Reshaping a nanobody's interface with EngB

The target was the probable GTP-binding protein EngB from Gammaproteobacteria.

Target sequence: MSQYPKAKFIQSANNSDQFVRDIGAEVCFVGRSNSGKSSAINVIVNRRQFARTSKTPGRTQLVNFFELEENKRLVDLPGYGFALVSNSKKKHWGQILTHYFENRKSLHGVFMIIDIRRGLSEYDLDMLSISKFQKIPVHILMTKSDKLKRGEAKKRLLVLKSELEKSITVQLFSSLNREGLDEARMTLDGLLREEIKQKT

Starting nanobody: QVQLVESGGGLVQAGGSLRLSCAASGSISSLEDMGWYRQAPGKERELVAAIDTFDGSTYYADSVKGRFTISRDNAKNTVYLQMNSLKPEDTAVYYCAAPKSLFSENYWGQGTQVTVSS

The two are predicted to dock like this:
């Protein structure tokens, strides 16, 4: 099974000049606050407290860089849904996010975390839009699948797949019962080892 | 577009109560959060309370915890702020807010004045 025994925190960034050197490959994790993003990261990496759950407003406004292997990173982006921050902090965060997606050459893919009970939000649609424009692959984890009966969870998966472009991949996932863990690890590994087909 | 309309502000004596309402209208199907901010003269706007519109989870600033209660009526697309045991330091313009986009500021109401006299 894929697991990252040398995984470690590198640094947090409050602006683009604090980003880790843009070499190698990385996959970013995005999602609404309380979507289960931190729990999914911790289960995928097989580490307690690797990514922190945030109950304190403002603590998750930083971009967190983790090294999984040499020159292969996981980037934990701030959870969206920030009625809890000042207008200036929200504008600043949006500028950092825009810069990251537009300029980060080592960004190989996006893991988008969606609570299966909610479906897509406006913020999720914004993320899909910028990822499509930048031609960055998106893999969706429909988290907390254990909260629904299996038939209902599969129905919601199929409905969401039918609404999305075929290039976007989607799976069920549960941090609690580990549903979808192997698929998520394989997808993450594939994105981290795949060469990006860019211009030139 | 989303419109937010606040009501329920006014003048009240210390120890009294007020209930603020914020009615949301327009393209509201994907709103994730709604909340209340306040701004006293000469101070920065601060978050007072917020509610997750899907699962009802709440947040309160320490200065109002135990005295203020945020709630939502999904059928009316309305969020309420019940303010009890009001203090003069609660005097402010109270604003309803909801997220708009990752890249732009929130939707904001025009604000409602709350004045607490001693």
């Amino acid at each position: 099974m894929s697991q990252y025994p040398k995984a470690k925190f590198i640094q947090s960034a409050n602006n683009s000049d604090q980003f880790v050197r843009d070499i190698g490959a990385e996959v970013c994790f995005v999602g609404r606050s309380n979507s289960g993003k931190s729990s999914a990261i911790n289960v995928i990496v097989n580490r307690r407290q690797f990514a922190r759950t945030s109950k304190t407003p403002g603590r998750t406004q930083l971009v967190n860089f983790f090294e999984l292997e040499e020159n292969k990173r996981l980037v934990d982006l701030p959870g969206y849904g920030f009625a809890l921050v000042s207008n200036s902090k929200k504008k600043h965060w949006g500028q950092i996010l825009t810069h990251y997606f537009e300029n980060r050459k080592s960004l190989h893919g996006v893991f988008m975390i969606i609570d299966i009970r909610r479906g897509l939000s406006e913020y999720d649609l914004d993320m899909l839009s910028i990822s499509k424009f930048q031609k960055i692959p998106v893999h969706i984890l429909m988290t907390k699948s254990d909260k629904l009966k299996r038939g209902e969870a599969k129905k919601r998966l199929l409905v969401l797949k039918s609404e999305l472009e075929k290039s976007i991949t989607v799976q069920l996932f549960s941090s609690l019962n580990r549903e979808g863990l192997d698929e998520a690890r394989m997808t993450l590994d594939g994105l981290l080892r795949e060469e990006i087909k860019q211009k030139t | 577009q989303v419109q937010l309309v606040e009501s329920g502000g006014g003048l009240v004596q210390a120890g009294g109560s007020l209930r603020l309402s914020c009615a949301a209208s327009g393209s509201i199907s994907s709103l994730e959060d709604m909340g209340w901010y306040r701004q006293a003269p000469g101070k920065e706007r601060e978050l007072v309370a917020a509610i997750d519109t899907f699962d009802g989870s709440t947040y309160y600033a320490d200065s109002v915890k135990g005295r203020f209660t945020i709630s939502r009526d999904n059928a009316k697309n309305t969020v309420y702020l019940q303010m009890n045991s009001l203090k003069p330091e609660d005097t402010a313009v109270y604003y309803c807010a909801a997220p708009k986009s990752l890249f732009s500021e929130n939707y904001w109401g025009q604000g409602t004045q709350v004045t607490v006299s001693s």

Residues are numbered sequentially along each chain, not by an antibody scheme. All structures and binding outcomes here came from computation, not measurement.

In the starting model, the nanobody's CDR1 and CDR2 faced a basic patch: Glu32, Asp33 and Asp52 formed salt bridges with target Arg32, and Asp52 and Asp55 with target Arg118. CDR3 lay against the target's helices, with Leu102 and Phe103 among largely nonpolar side chains. Each new design was built on, and compared with, the best so far, called the working design. Swaps always refer to nanobody residues.

1. The first swap was Pro99 to Asn, in CDR3, where proline rested against target Tyr123. It was expected to enhance affinity, and this became the working design. Asparagine touched target Leu84 and hydrogen-bonded to Lys90 and Tyr123, while the nanobody's Glu32 gained a salt bridge to target Arg118 as Asp55 lost one. The fuller contact at position 99 probably helped.

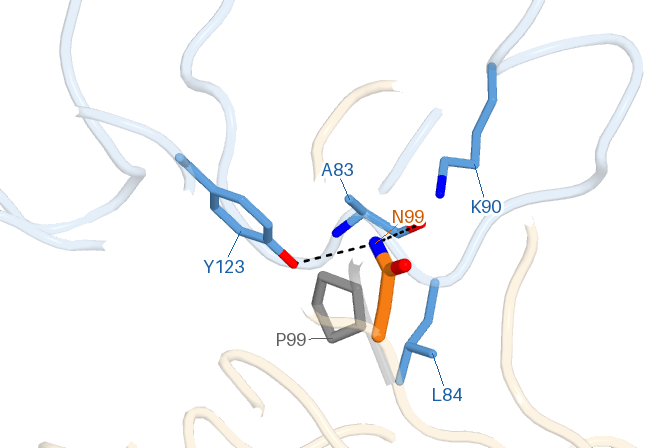
Pro99 to Asn near target Leu84, Lys90 and Tyr123, with the old side chain gray, the new one orange and target residues blue. The close-ups each come from a single predicted structure, whose polar contacts are dashed; the text goes by what most predictions agree on, which may be fewer bonds.

2. Ser30 to Asp altered a CDR1 residue lying against target Glu122. Expected affinity stayed about the same, and serine was kept. Aspartate preserved the contact but put like charges close together, which this spot apparently tolerated.

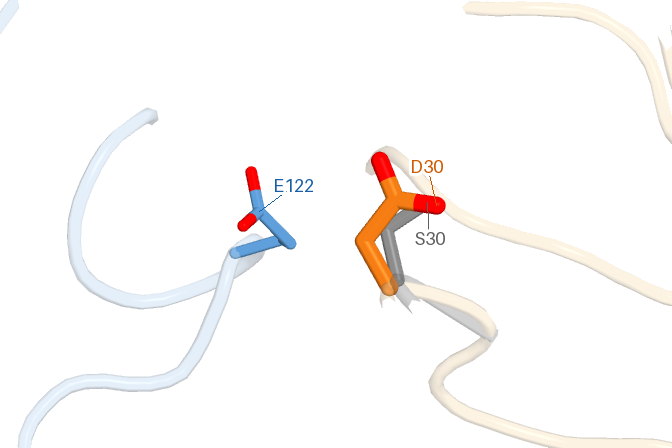
Ser30 to Asp beside target Glu122.

3. Asp33 to Glu came with Ser101 to Thr. Asp33 had bridged to target Arg32 and contacted Phe82, Leu84 and Tyr123; Ser101 had hydrogen-bonded to target Asp126 and, through its backbone, Lys90. The pair was expected to reduce affinity. Glutamate kept the salt bridge but left Leu84, threonine lost the Asp126 bond, and framework Tyr37 also parted from Leu84. Either larger side chain may have crowded its site.

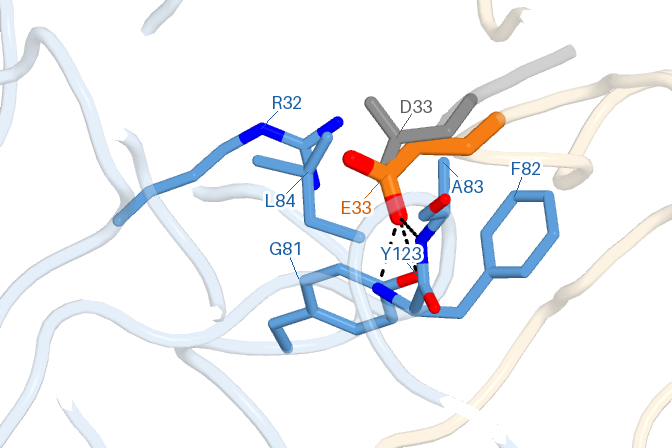
Asp33 to Glu among target Arg32, Phe82, Leu84 and Tyr123.

4. This design combined Ala97 to Trp, Asn99 to Tyr and Leu102 to Trp. Ala97 had grazed target Leu84, Asn99 had bonded to target Lys90 and Tyr123, and Leu102 had nestled among target Tyr80, Tyr123, Asp126 and Met127. A large reduction in affinity was expected. No reliable binding mode emerged, perhaps because the added rings overfilled the space around CDR3.

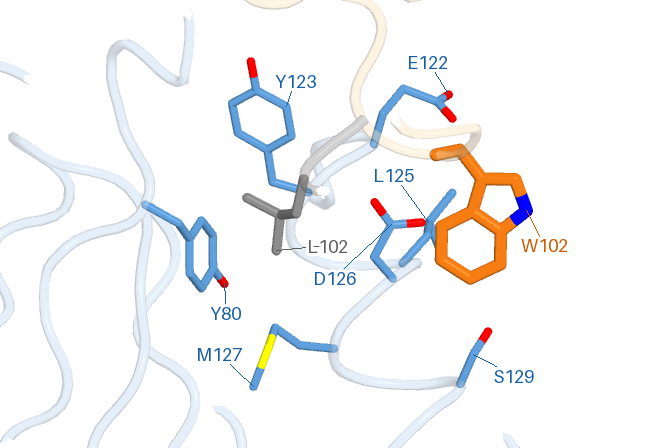
Leu102 to Trp, overlaid on the working design's pose, near target Tyr80, Tyr123, Asp126 and Met127.

5. Next came Ser30 to Gln, Leu102 to Tyr and Glu105 to Lys, at positions touching target Glu122, the pocket beside Tyr123, and Asn87, respectively. Together they were expected to reduce affinity sharply. The complex could not be modelled with confidence, so the contacts offered no explanation.

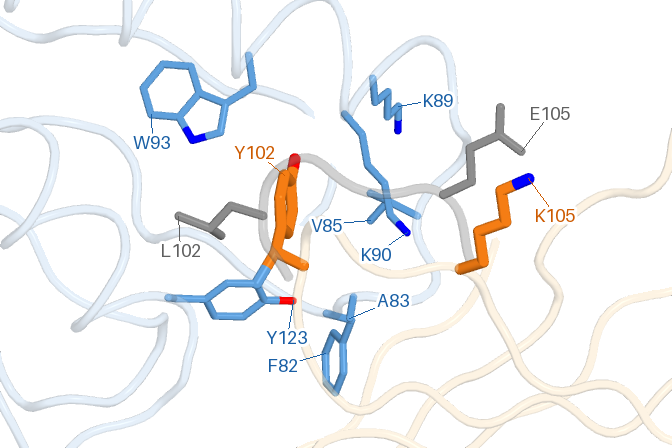
Leu102 to Tyr and Glu105 to Lys near target Phe82, Lys90, Trp93 and Tyr123.

6. Ser30 to Asn, Asp33 to Thr and Glu105 to Pro changed the residues meeting target Glu122, Arg32 and Asn87. Expected affinity fell steeply, and the nanobody's placement was uncertain. Threonine cannot form a salt bridge and proline constrains a loop, so either could have contributed.

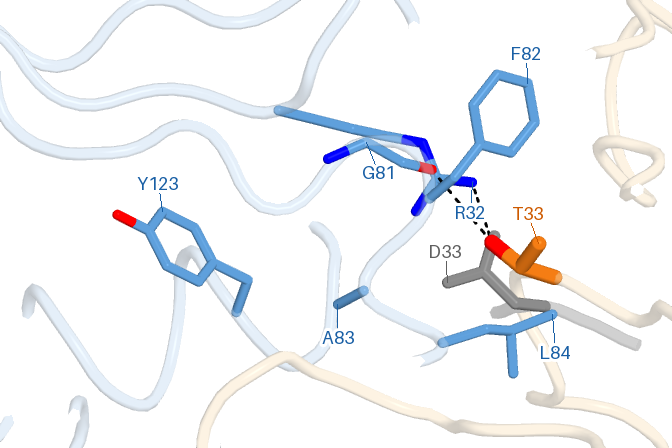
Asp33 to Thr near target Arg32, Phe82 and Tyr123.

7. Tyr59 to Asn, in CDR2, accompanied Asn99 to Ile and Glu105 to Asp. Tyr59 had leaned on target Thr56 and Pro57, Asn99 had met target Leu84, Lys90 and Tyr123, and Glu105 had touched target Asn87. The combination was expected to enhance affinity greatly, and all three swaps entered the working design.

   Asn59 retained Pro57, Asp105 only brushed Lys90, and Ile99 sat against Leu84 and Tyr123. The nanobody's Leu102 and Phe103 also gained contact with target Phe82 and Met127, respectively. Better nonpolar packing plausibly outweighed the lost hydrogen bonds, though no single swap could be credited.

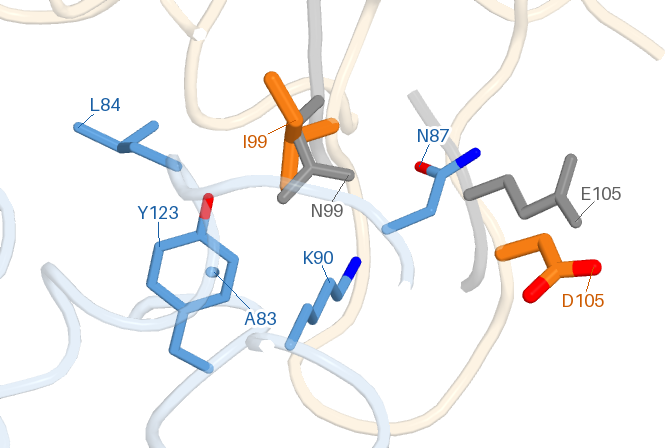
Asn99 to Ile and Glu105 to Asp near target Leu84, Asn87, Lys90 and Tyr123.

8. In CDR3, Ser101 to Gly, Phe103 to Tyr and Ser104 to Glu were made together. Both serines had backbone bonds to target Lys90, Ser101 also bonded to target Asp126, and Phe103 covered target Gly94, Asp126 and Met127. The design was expected to reduce affinity substantially. The backbone bonds survived, but glycine lost the Asp126 bond, and tyrosine gave up Met127 while bonding to target Thr98. That new bond apparently could not offset the losses.

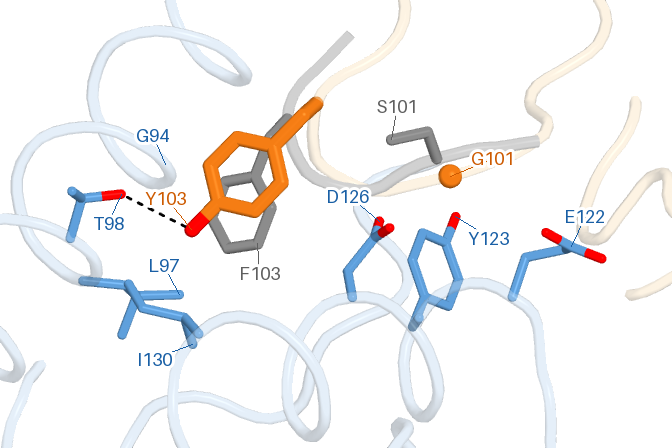
Phe103 to Tyr and Ser101 to Gly near target Gly94, Thr98 and Asp126.

9. Ser30 to Ile and Glu32 to Tyr were joined by Ile99 to Val. Ser30 had touched target Glu122, Glu32 had bridged to target Arg32 and Arg118, and Ile99 had met target Leu84 and Tyr123. Much lower affinity was expected. The nanobody shifted: Ile30 found no stable partner and Tyr32 formed neither salt bridge, although valine kept both neighbours. Losing the charge was a likely contributor.

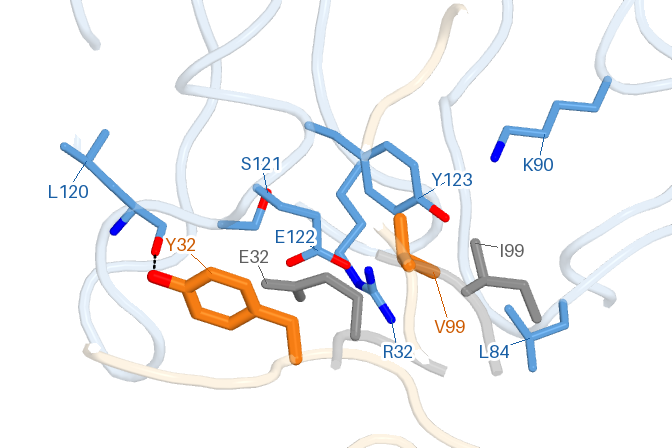
Glu32 to Tyr and Ile99 to Val near target Arg32, Leu84, Glu122 and Tyr123.

10. The swaps here were Asp55 to Lys, Asn59 to Asp and Phe103 to Arg. The old residues had skimmed target Arg118, touched Pro57 and covered the Gly94–Met127 patch, respectively. They were expected to reduce affinity severely, and no dependable complex was obtained. Lysine near an arginine, or a charge on a largely nonpolar patch, may have been unfavorable.

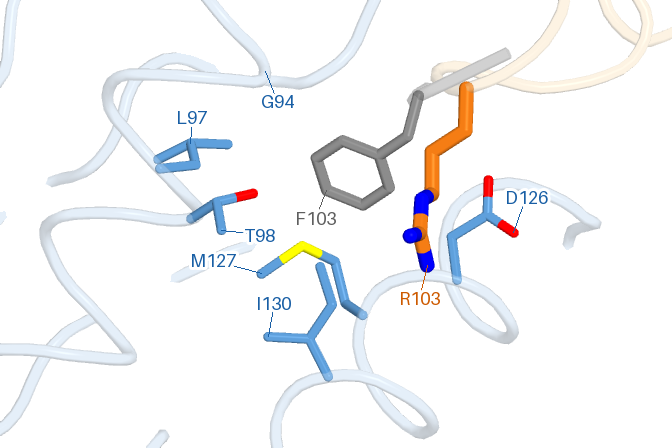
Phe103 to Arg near target Gly94, Leu97, Asp126 and Met127.

11. Ser30 to Tyr, Asp33 to Glu and Leu102 to Ile affected contacts with target Glu122, Arg32 and the pocket lined by Tyr80, Phe82, Tyr123 and Met127. A steep drop in affinity was expected. With the binding mode unresolved, the cause remained open, although the last two swaps showed that conservative changes offered no guarantee.

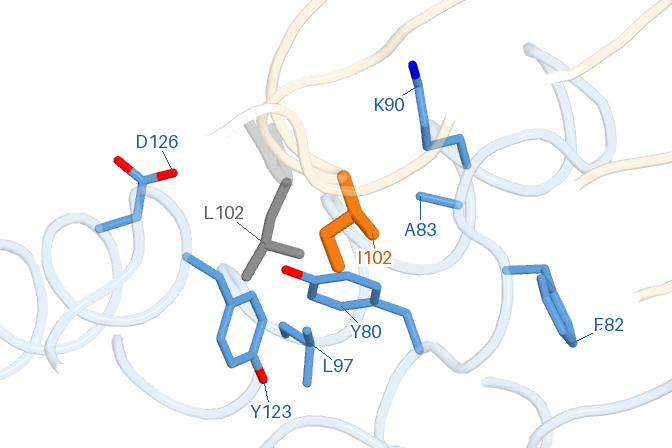
Leu102 to Ile near target Tyr80, Phe82, Tyr123 and Asp126.

12. Leu102 to Val was tested alone. Besides filling that pocket, leucine made a backbone hydrogen bond to target Asp126. The swap was expected to reduce affinity greatly. Valine touched target Lys90, Trp93 and Tyr123, losing Tyr80, Phe82, Met127 and the bond. Its shorter chain, branched next to the backbone, probably could not sit as leucine did.

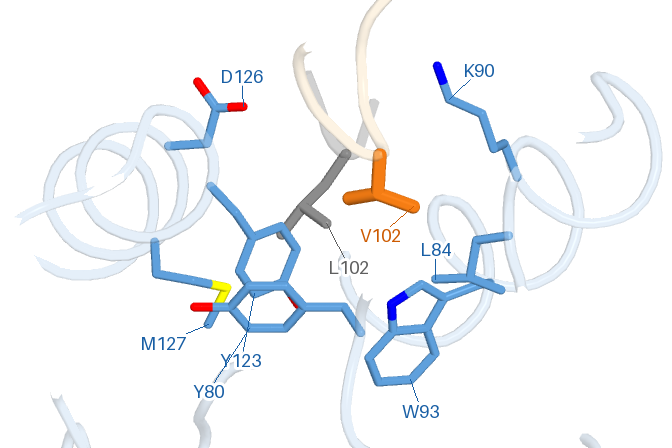
Leu102 to Val near target Tyr80, Lys90, Trp93 and Tyr123.

13. Leu102 to Pro placed a ring at the same pocket position. Expected affinity was far lower. The nanobody moved, and proline met target Tyr80, Trp93, Leu97 and Tyr123 but not Phe82 or Met127. Proline has no backbone NH to donate, and the Asp126 bond vanished, though its shape may have mattered as much.

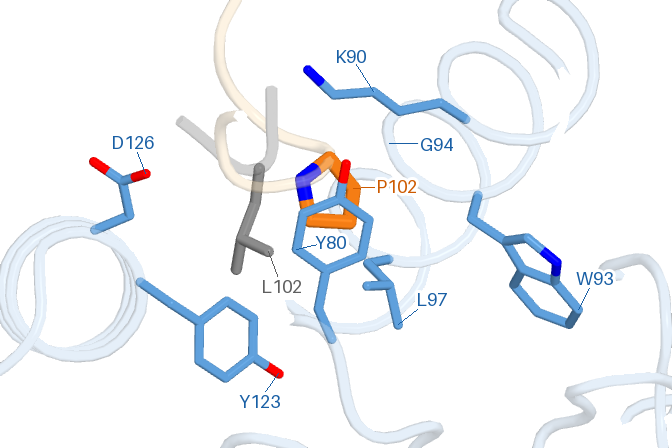
Leu102 to Pro near target Tyr80, Trp93, Leu97 and Tyr123.

14. Asp33 to Asn, Asp55 to Tyr and Ser104 to Gly replaced a salt-bridge partner of target Arg32, a marginal neighbour of Arg118 and a backbone partner of Lys90. The set was expected to reduce affinity heavily. In a displaced complex, Asn33 made a hydrogen bond to Arg32 instead, Tyr55 reached target Asn34 and Asp115, and Gly104 kept its bond. Removing negative charge opposite the arginines probably contributed.

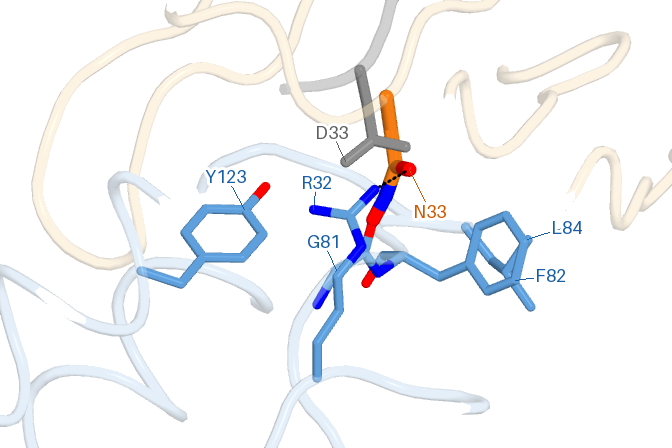
Asp33 to Asn near target Arg32, Gly81 and Phe82.

15. Leu102 to Ser, Phe103 to Val and Ser104 to Thr rewrote the stretch that met the target's Tyr123 pocket, Gly94 and Lys90. This design was expected to reduce affinity drastically. It yielded no trustworthy placement, plausibly because much of the loop's nonpolar surface was gone.

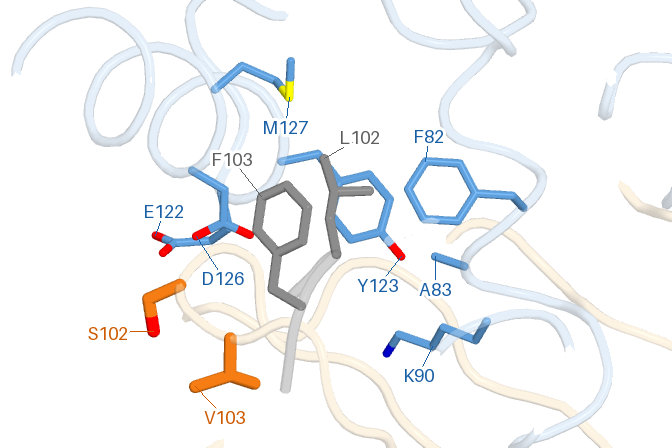
Leu102 to Ser and Phe103 to Val, overlaid on the working design's pose, near target Phe82, Tyr123, Asp126 and Met127.

16. Phe103 to Val, by itself, removed the ring lying on target Gly94, Asp126 and Met127. It was expected to reduce affinity, though less than the preceding combination. Valine only grazed target Lys90 and Asp126, and was probably too small to span the patch.

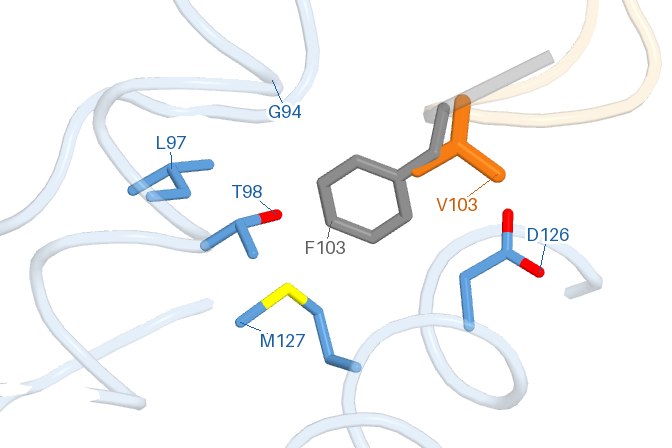
Phe103 to Val near target Gly94, Asp126 and Met127.

17. Leu102 to Phe enlarged the side chain held among target Tyr80, Phe82, Tyr123 and Met127. A large loss of affinity was expected. The ring kept both tyrosines and reached target Trp93, Gly94 and Leu97, but lost Phe82, Met127 and the backbone bond to Asp126. Valine and proline had shared those losses, suggesting that the pocket needed leucine's shape as well as nonpolar character.

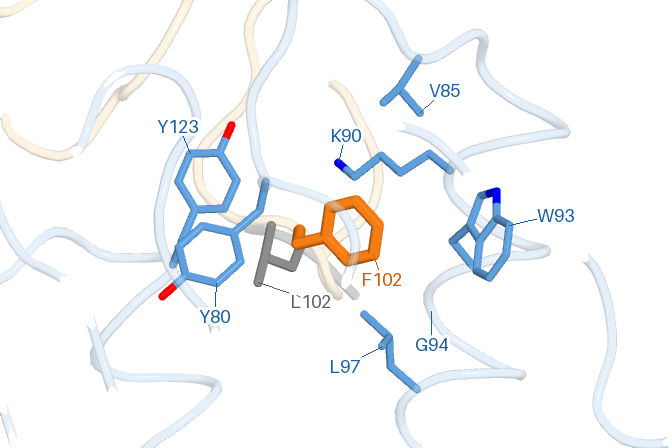
Leu102 to Phe near target Tyr80, Trp93, Leu97 and Tyr123.

18. Ser30 to Gly was paired with Leu31 to Ile in CDR1. Serine had touched target Glu122, while Leu31 had no consistent partner. The pair was expected to enhance affinity and joined the working design. Glycine scarcely reached Glu122, Ile31 still lacked a partner, and framework Trp108 left target Asn87. The contacts did not explain the gain.

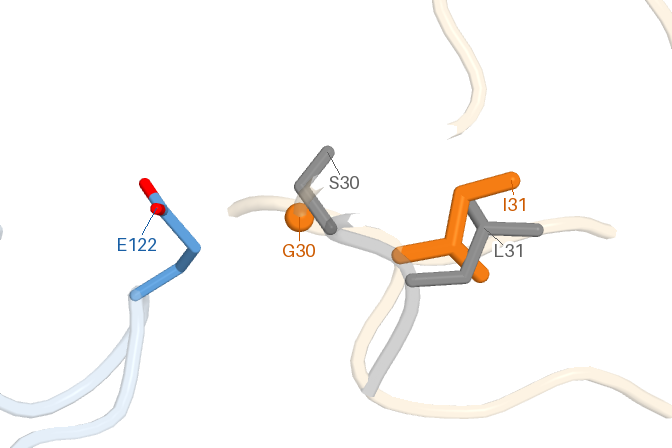
Ser30 to Gly and Leu31 to Ile near target Glu122.

That design was the best overall, carrying Gly30, Ile31, Asn59, Ile99 and Asp105. Its interface was modelled with confidence, and its expected affinity was far above the starting nanobody's.

Final sequence: QVQLVESGGGLVQAGGSLRLSCAASGSISGIEDMGWYRQAPGKERELVAAIDTFDGSTNYADSVKGRFTISRDNAKNTVYLQMNSLKPEDTAVYYCAAIKSLFSDNYWGQGTQVTVSS

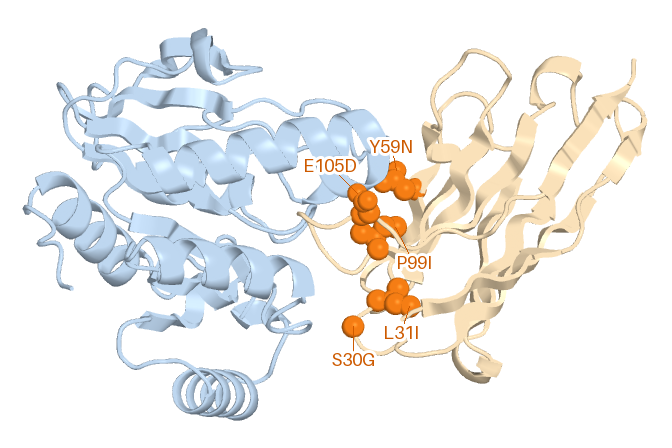
The final complex, with the target pale blue, the nanobody pale orange and side chains that differ from the start as orange spheres.

For this target, the predictions favored an acidic cluster beside a closely fitted nonpolar loop. The nanobody's Glu32, Asp33 and Asp52 paired with target Arg32 and, except for Asp33, Arg118, while its Phe54 rested on target Arg117 and Arg118. Every design altering position 32 or 33 fared worse, although each carried other swaps.

In CDR3, the clearest preferences were leucine at 102, in the target's Tyr80–Phe82–Tyr123–Met127 pocket, and phenylalanine at 103, across Gly94 and Met127. Isoleucine at 99, against target Leu84 and Tyr123, belonged to the most successful combination. Ser101, Ser104 and Asn106 added hydrogen bonds to target Lys90, with Ser101 also holding Asp126.

The predictions argued against resizing position 102, shrinking 103, piling aromatic rings into CDR3 or removing negative charge opposite the arginines. They left more freedom at peripheral positions such as 30, 31, 59 and 105.